The starting design was a helical minibinder of 88 residues, and the predictions could not settle on how it sat against its target, a DUF5655 domain-containing protein from Candidatus Saccharibacteria.

Target sequence: MCLKETIEQAIFESCPEVEKETNIPLKNRWNISLKIKDSFRAEIGILSGYSAFVQVEELETDNKNSSLVIFKKVPLEDEYTFEIINTDGVSPELAKYTYEILGRTLSKFKRHK

Starting binder: SDEEILELVERQAKMLIRFIEKYLPKEEAERAKKEIEQIIQDIRDLVELHKMLKYEKLKKAVAKLIDKYVEEFYKVREKNVDKIRANQ

Computed backbone of the complex, before any changes:
């Protein structure tokens, strides 16, 4: 299971009412876009190197808050580190999904060791 | 710009690797090369990510990460230059 599909599966397991979106123009043709409760959008992408990202954004709010998780493979180890970056005003629900996605994804990386 | 910084660092890394391979012991040279290549790849990925983001605060934060990794590259470069001088 590739890195992008692993992250996708983590989102389906961690978040309610997940729905995969199709036919969305993306900057990277391999990006995966998921809706969560029709209220959030998670976008998964893989960068040219080894890094992956998940951006979770609030839909249909005035603030349009977003959270970004970057997963980076540690050289010479089968482990990942991460960075989390948020816009101002991240809601408790956005934060909940972001951390659940992070934790589930890291757990899946460890299982494949 | 971030792209200009990446091009400069990539050129400097290529030159540094040539000197590392020429002047350092084989095992040490391979470890140093891998470390340098990883930092460059991380910078490349962050520059790519910066282009993809639409939220200005996220873009600014990624730009700061790029700066941090460029700084790390220069620290690694200085360390290897010192080792090369010691072997001459």
């Amino acid at each position: 299971m590739c890195l992008k599909e692993t992250i996708e599966q983590a989102i389906f397991e961690s978040c309610p009412e997940v729905e995969k979106e199709t036919n969305i123009p993306l900057k990277n043709r391999w990006n995966i876009s998921l809706k969560i409760k029709d209220s959030f959008r998670a976008e998964i992408g893989i960068l040219s190197g080894y890094s992956a990202f998940v951006q979770v954004e609030e839909l249909e709010t005035d603030n349009k808050n977003s959270s970004l998780v970057i997963f980076k493979k540690v050289p010479l180890e089968d482990e990942y580190t991460f960075e989390i970056i948020n816009t101002d005003g991240v809601s408790p629900e956005l934060a909940k999904y972001t951390y659940e996605i992070l934790g589930r994804t890291l757990s899946k990386f460890k299982r494949h060791k | 710009s971030d792209e200009e910084i990446l091009e400069l660092v990539e050129r400097q890394a290529k030159m540094l690797i040539r000197f590392i391979e020429k002047y350092l012991p084989k095992e040490e040279a391979e470890r140093a090369k891998k470390e340098i290549e990883q930092i460059i790849q991380d910078i490349r990925d962050l520059v790519e990510l910066h282009k993809m983001l639409k939220y200005e605060k996220l873009k600014k934060a990624v730009a700061k990460l790029i700066d941090k990794y460029v700084e790390e590259f220069y620290k690694v470069r200085e360390k290897n230059v010192d080792k090369i001088r010691a072997n001459q």

Every structure and binding outcome here was computed, and none was measured.

The first variant, L53I, changed a binder loop leucine that had no reliable contacts. In silico, it lowered affinity for the target. The binder still had no settled position, so contacts could not explain the loss.

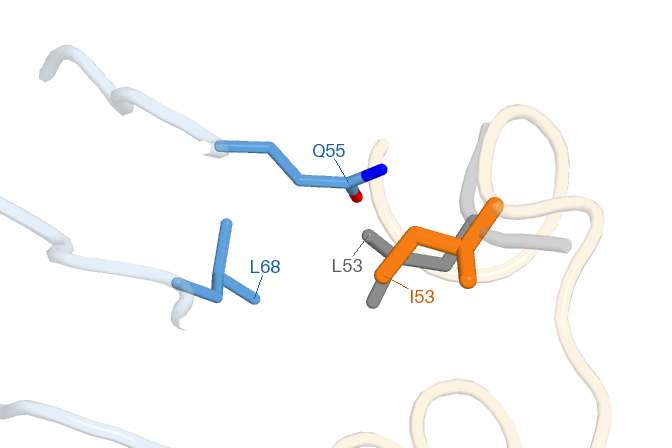
L53I beside target Gln55 and Leu68, with the old side chain in gray, the new one in orange and target residues in blue. The close-ups each come from a single predicted structure, whose polar contacts are dashed; the text follows the consensus of the predictions, so the two can differ.

L53K put a positive charge in place of the same leucine. It was predicted to underperform the running best, still the starting design. Again, no dependable interface emerged to suggest why.

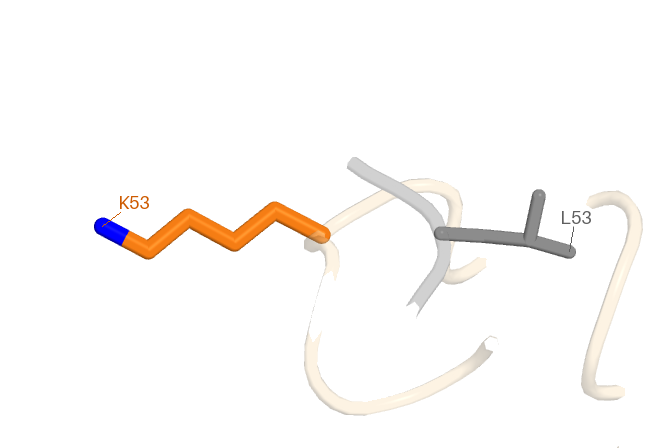
L53K, with the old binder laid onto the new pose and no target residue near enough to draw.

L49A trimmed a leucine in the binder's second helix, also without known partners. With it in place, the target was engaged worse in the model. The placement stayed uncertain, as did the cause.

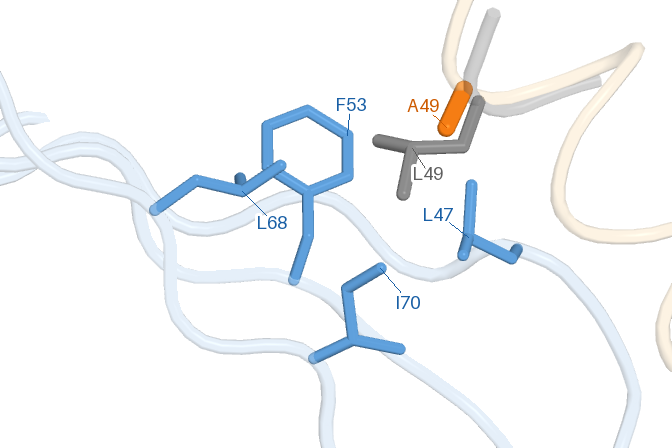
L49A with target Leu47, Phe53, Leu68 and Ile70.

D45Q exchanged an aspartate on that helix, its contacts likewise undefined, for a longer, neutral side chain. This weakened the predicted interaction and left the binding mode unresolved.

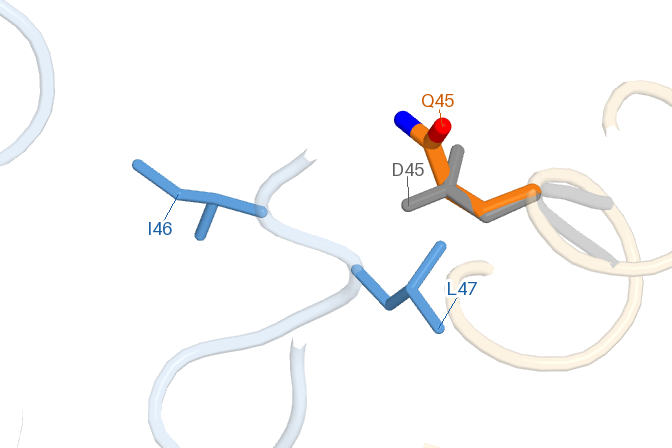
D45Q near target Ile46 and Leu47, with the old binder laid onto the new pose.

A61G removed the methyl group from an alanine in the binder's third helix, another residue with no established partner. Computed affinity rose greatly, and this variant became the running best. The binder now had a defined position, with its Gly61 just grazing target Ile85. Since glycine offers almost nothing to pack against, losing the methyl may have made room for the helix to settle onto the target's strands.

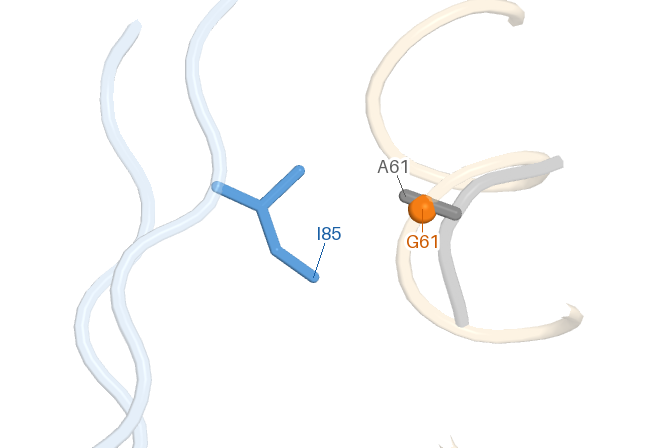
A61G beside target Ile85.

K68M replaced a lysine in the binder's third helix that formed a salt bridge with target Glu83. The prediction put it far behind the running best. Methionine found no steady partner, and across the interface, binder Gln41 and Asp45 lost touch with target Gly49, while Asp45 gained a hydrogen bond to target Ser48. The missing charge pair was the likeliest cause, as methionine has similar reach but no charge.

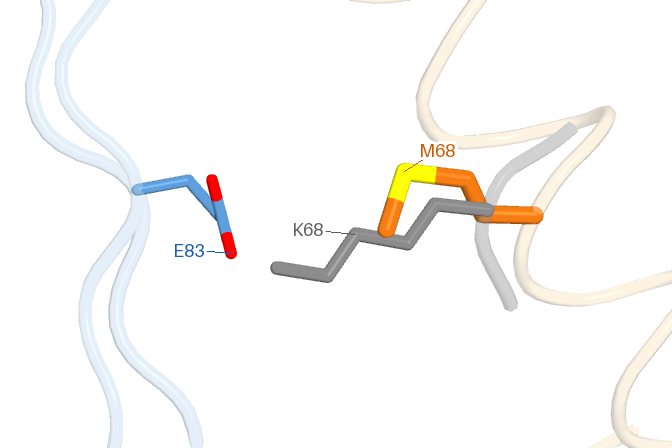
K68M beside target Glu83.

D42K reversed the charge of a second-helix binder aspartate that only brushed target Ser51 and Lys72. The modelled binder engaged the target worse than the running best did. The new lysine packed against target Lys72, and although binder Lys54 and Tyr55 gained contacts with target Glu57, those with target Gly49 disappeared. Bringing two positive charges together may have outweighed the gains.

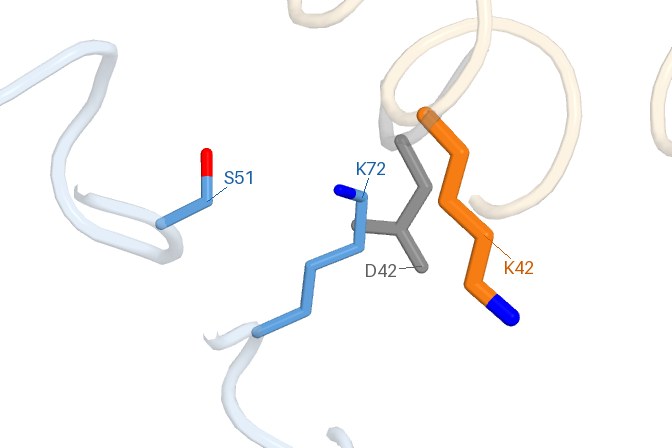
D42K with target Ser51 and Lys72.

D45T returned to binder Asp45, which now lay against target Leu47, Gly49 and Ser51, hydrogen bonding to the backbone of the latter two and to the serine's side chain. The replacement sharply weakened the predicted interaction. Threonine kept only the Leu47 contact, and binder Leu65 lost target Ile85. A short, branched side chain apparently could not reproduce the carboxylate's hydrogen bonds.

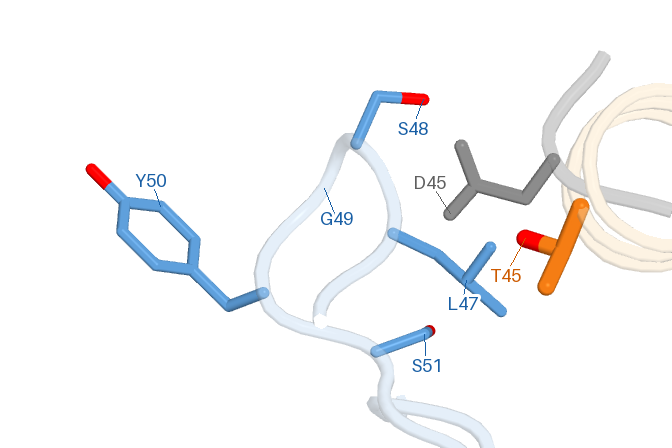
D45T with the target stretch from Leu47 to Ser51.

L49M altered binder Leu49, now nestled among target Leu47, Phe53 and Ile70. In silico, affinity fell steeply, and the binder could no longer be placed with confidence. With alanine also having lost earlier, this hydrophobic patch seemed to prefer leucine's size and branched shape over a smaller or more flexible side chain.

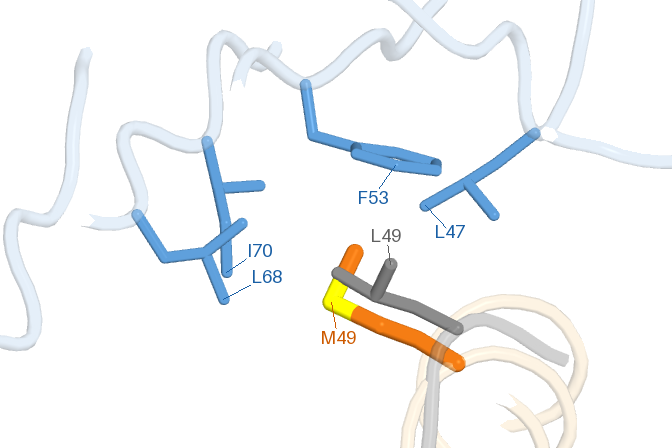
L49M with target Leu47, Phe53, Leu68 and Ile70.

L65Y enlarged a third-helix binder leucine that rested on target Glu83 and Ile85. It was predicted to underperform the running best by a wide margin. Tyrosine kept both partners, but binder Leu58 lost target Thr87, while binder Glu48 and Met52 picked up target Arg29. Such distant changes suggested that the bulky ring had shifted the binder into a poorer fit.

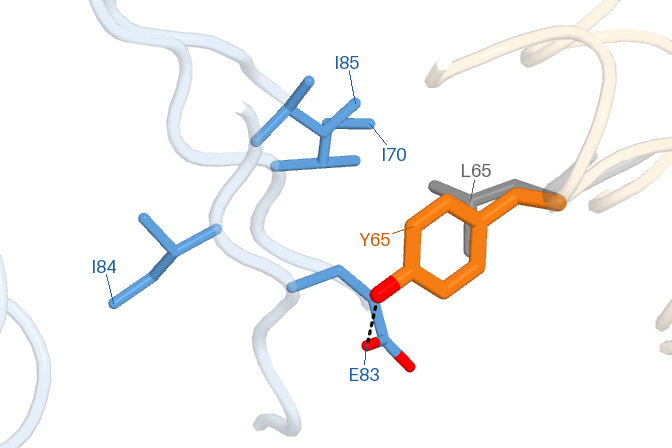
L65Y with target Ile70, Glu83, Ile84 and Ile85.

D42F put an aromatic ring where binder Asp42 skimmed target Ser51 and Lys72. With it in place, the target was engaged better in the model, making A61G/D42F the running best. Phenylalanine packed against target Ser51, Ile70 and Lys72. Nearby, binder Gln38 and Gln41 gained target Tyr50, and Gln41 also reached target Ser48, though contacts with target Gly49 were lost. The ring probably filled an underused space, covering the isoleucine and the hydrocarbon stem of the lysine without adding a like charge.

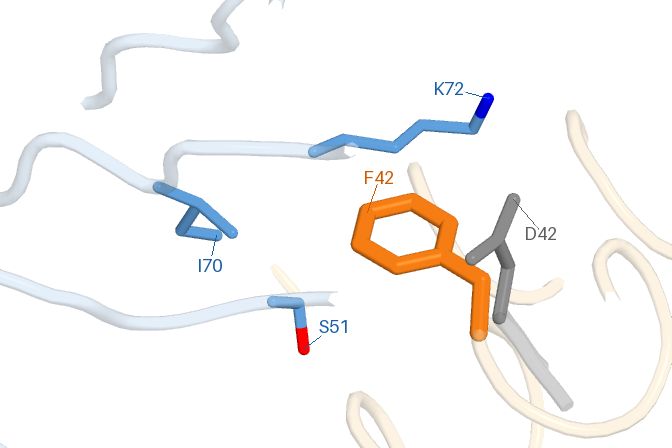
D42F with target Ser51, Ile70 and Lys72.

K54V removed a binder loop lysine that made a salt bridge with target Glu57. It left the predicted interaction about the same and was not carried forward. Valine made no lasting contact, so this bridge seemed to contribute little, as is common for charge pairs exposed to water.

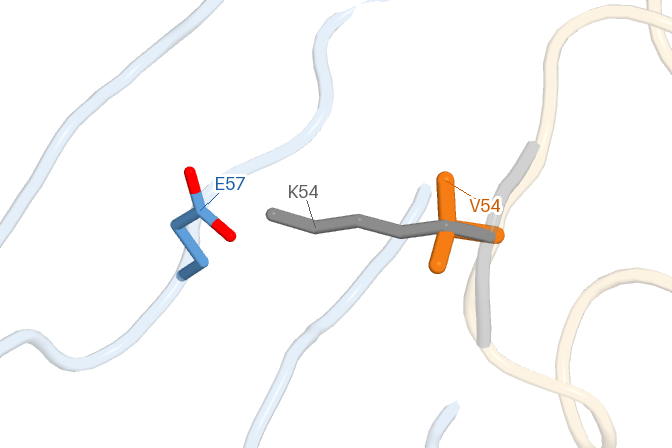
K54V beside target Glu57.

D45H replaced binder Asp45, which in this running best touched target Leu47 and hydrogen bonded to target Ser48 and Ser51. Computed affinity dropped. Histidine packed against target Leu47 and Ser48 and bonded to the Leu47 backbone, but both serine hydrogen bonds were gone. Binder Leu49 also lost target Leu47, and binder Met52 traded target Phe53 for Arg29 and Trp30. The ring likely disturbed both the polar contacts and the neighboring packing.

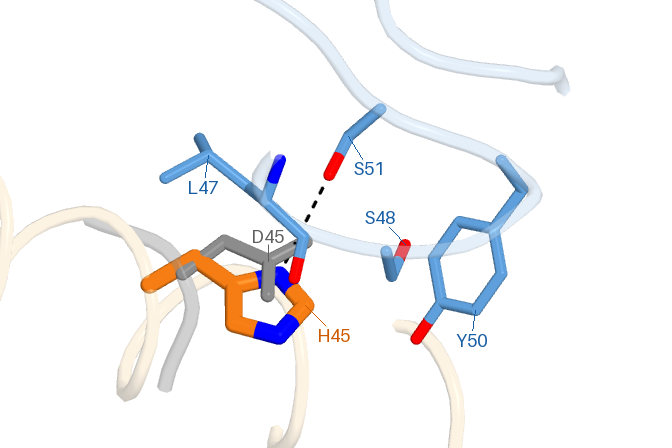
D45H with target Leu47, Ser48, Tyr50 and Ser51.

F42W enlarged the binder ring that lay against target Ser51, Ile70 and Lys72. The variant trailed the running best in the predictions. Tryptophan retained only Lys72, suggesting that it was too large for the space phenylalanine occupied.

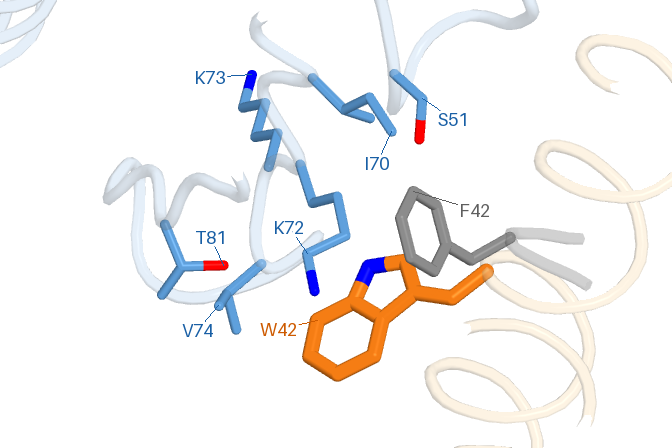
F42W with target residues including Ser51, Ile70 and Lys72.

Y69K changed a third-helix binder tyrosine that leaned on target Lys72 and hydrogen bonded to target Glu83. Modelled engagement was worse than for the running best. The new lysine kept neither interaction and put its charge near Lys72, while binder Gln41 and Leu65 lost target Tyr50 and Ile85, respectively. Repulsion probably compounded the loss of the ring and its hydroxyl.

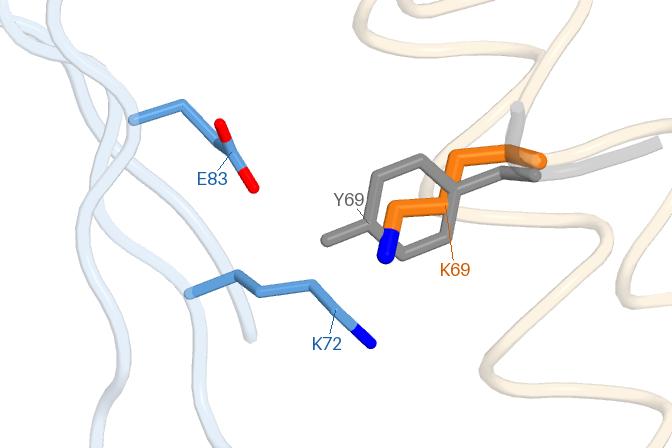
Y69K with target Lys72 and Glu83.

L65T placed a smaller, more polar residue where binder Leu65 met target Glu83 and Ile85. The predicted interaction was essentially unchanged, so leucine stayed. Threonine held only Glu83, and binder Tyr55 lost target Lys64, but binder Glu35 and Leu46 gained target Pro75 and Ile70, respectively. Those changes may have balanced out, and the position seemed to tolerate shrinking better than added bulk.

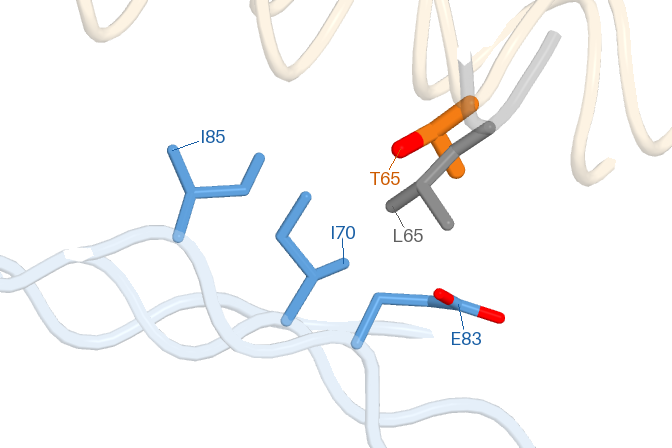
L65T with target Ile70, Glu83 and Ile85.

Y55G stripped the side chain from a binder loop tyrosine that hydrogen bonded to target Glu57 and touched target Lys64, Ser66 and Thr87. In silico, affinity stayed about level, and the running best was kept. Glycine had no stable contact, and binder Leu58 lost target Gln55. The contacts did not explain why so much could be removed at so little cost.

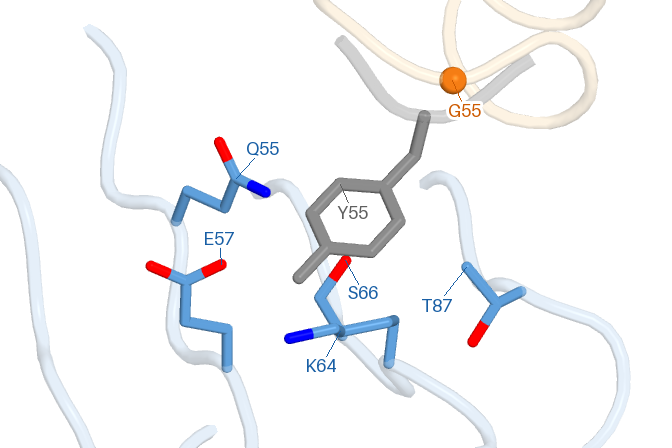
Y55G with target Gln55, Glu57, Lys64, Ser66 and Thr87.

The best design overall was A61G/D42F, which had a confidently modelled interface and was predicted to bind far better than the start.

Final binder: SDEEILELVERQAKMLIRFIEKYLPKEEAERAKKEIEQIIQFIRDLVELHKMLKYEKLKKGVAKLIDKYVEEFYKVREKNVDKIRANQ

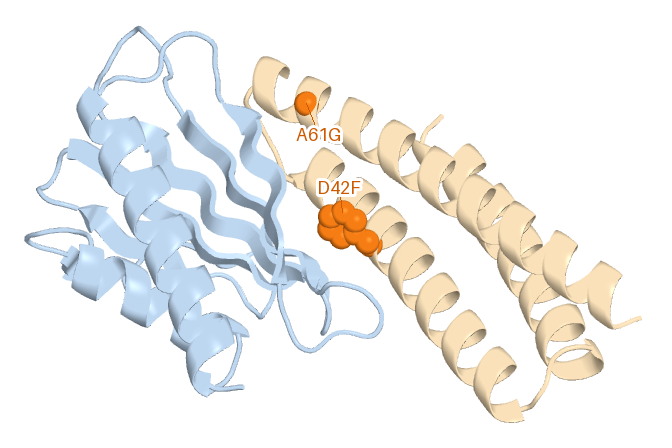
The final complex, with the target in pale blue, the binder in pale orange and the A61G/D42F replacements as orange spheres.

For this target, the predictions favored a binder that laid its second and third helices across the target's strands. On the binder's second helix, that meant phenylalanine at 42 against target Ile70 and Lys72, aspartate at 45 for hydrogen bonds to target Ser48 and Ser51, and leucine at 49 on the hydrophobic patch of target Leu47, Phe53 and Ile70. On the third, it meant tiny glycine at 61 opposite target Ile85, a modestly sized residue at 65, a positive lysine at 68 to pair with target Glu83, and tyrosine at 69 spanning target Lys72 and Glu83.

In the binder's loop, Leu53, which ended up against target Leu68, was preferred to isoleucine or lysine, though only tested in the starting design. Binder Lys54 and Tyr55 were each dispensable despite their contacts. The predictions disfavored positive charge near target Lys72, oversized rings at binder positions 42 and 65, loss of the charge at 68, and every substitute tried at 45 and 49.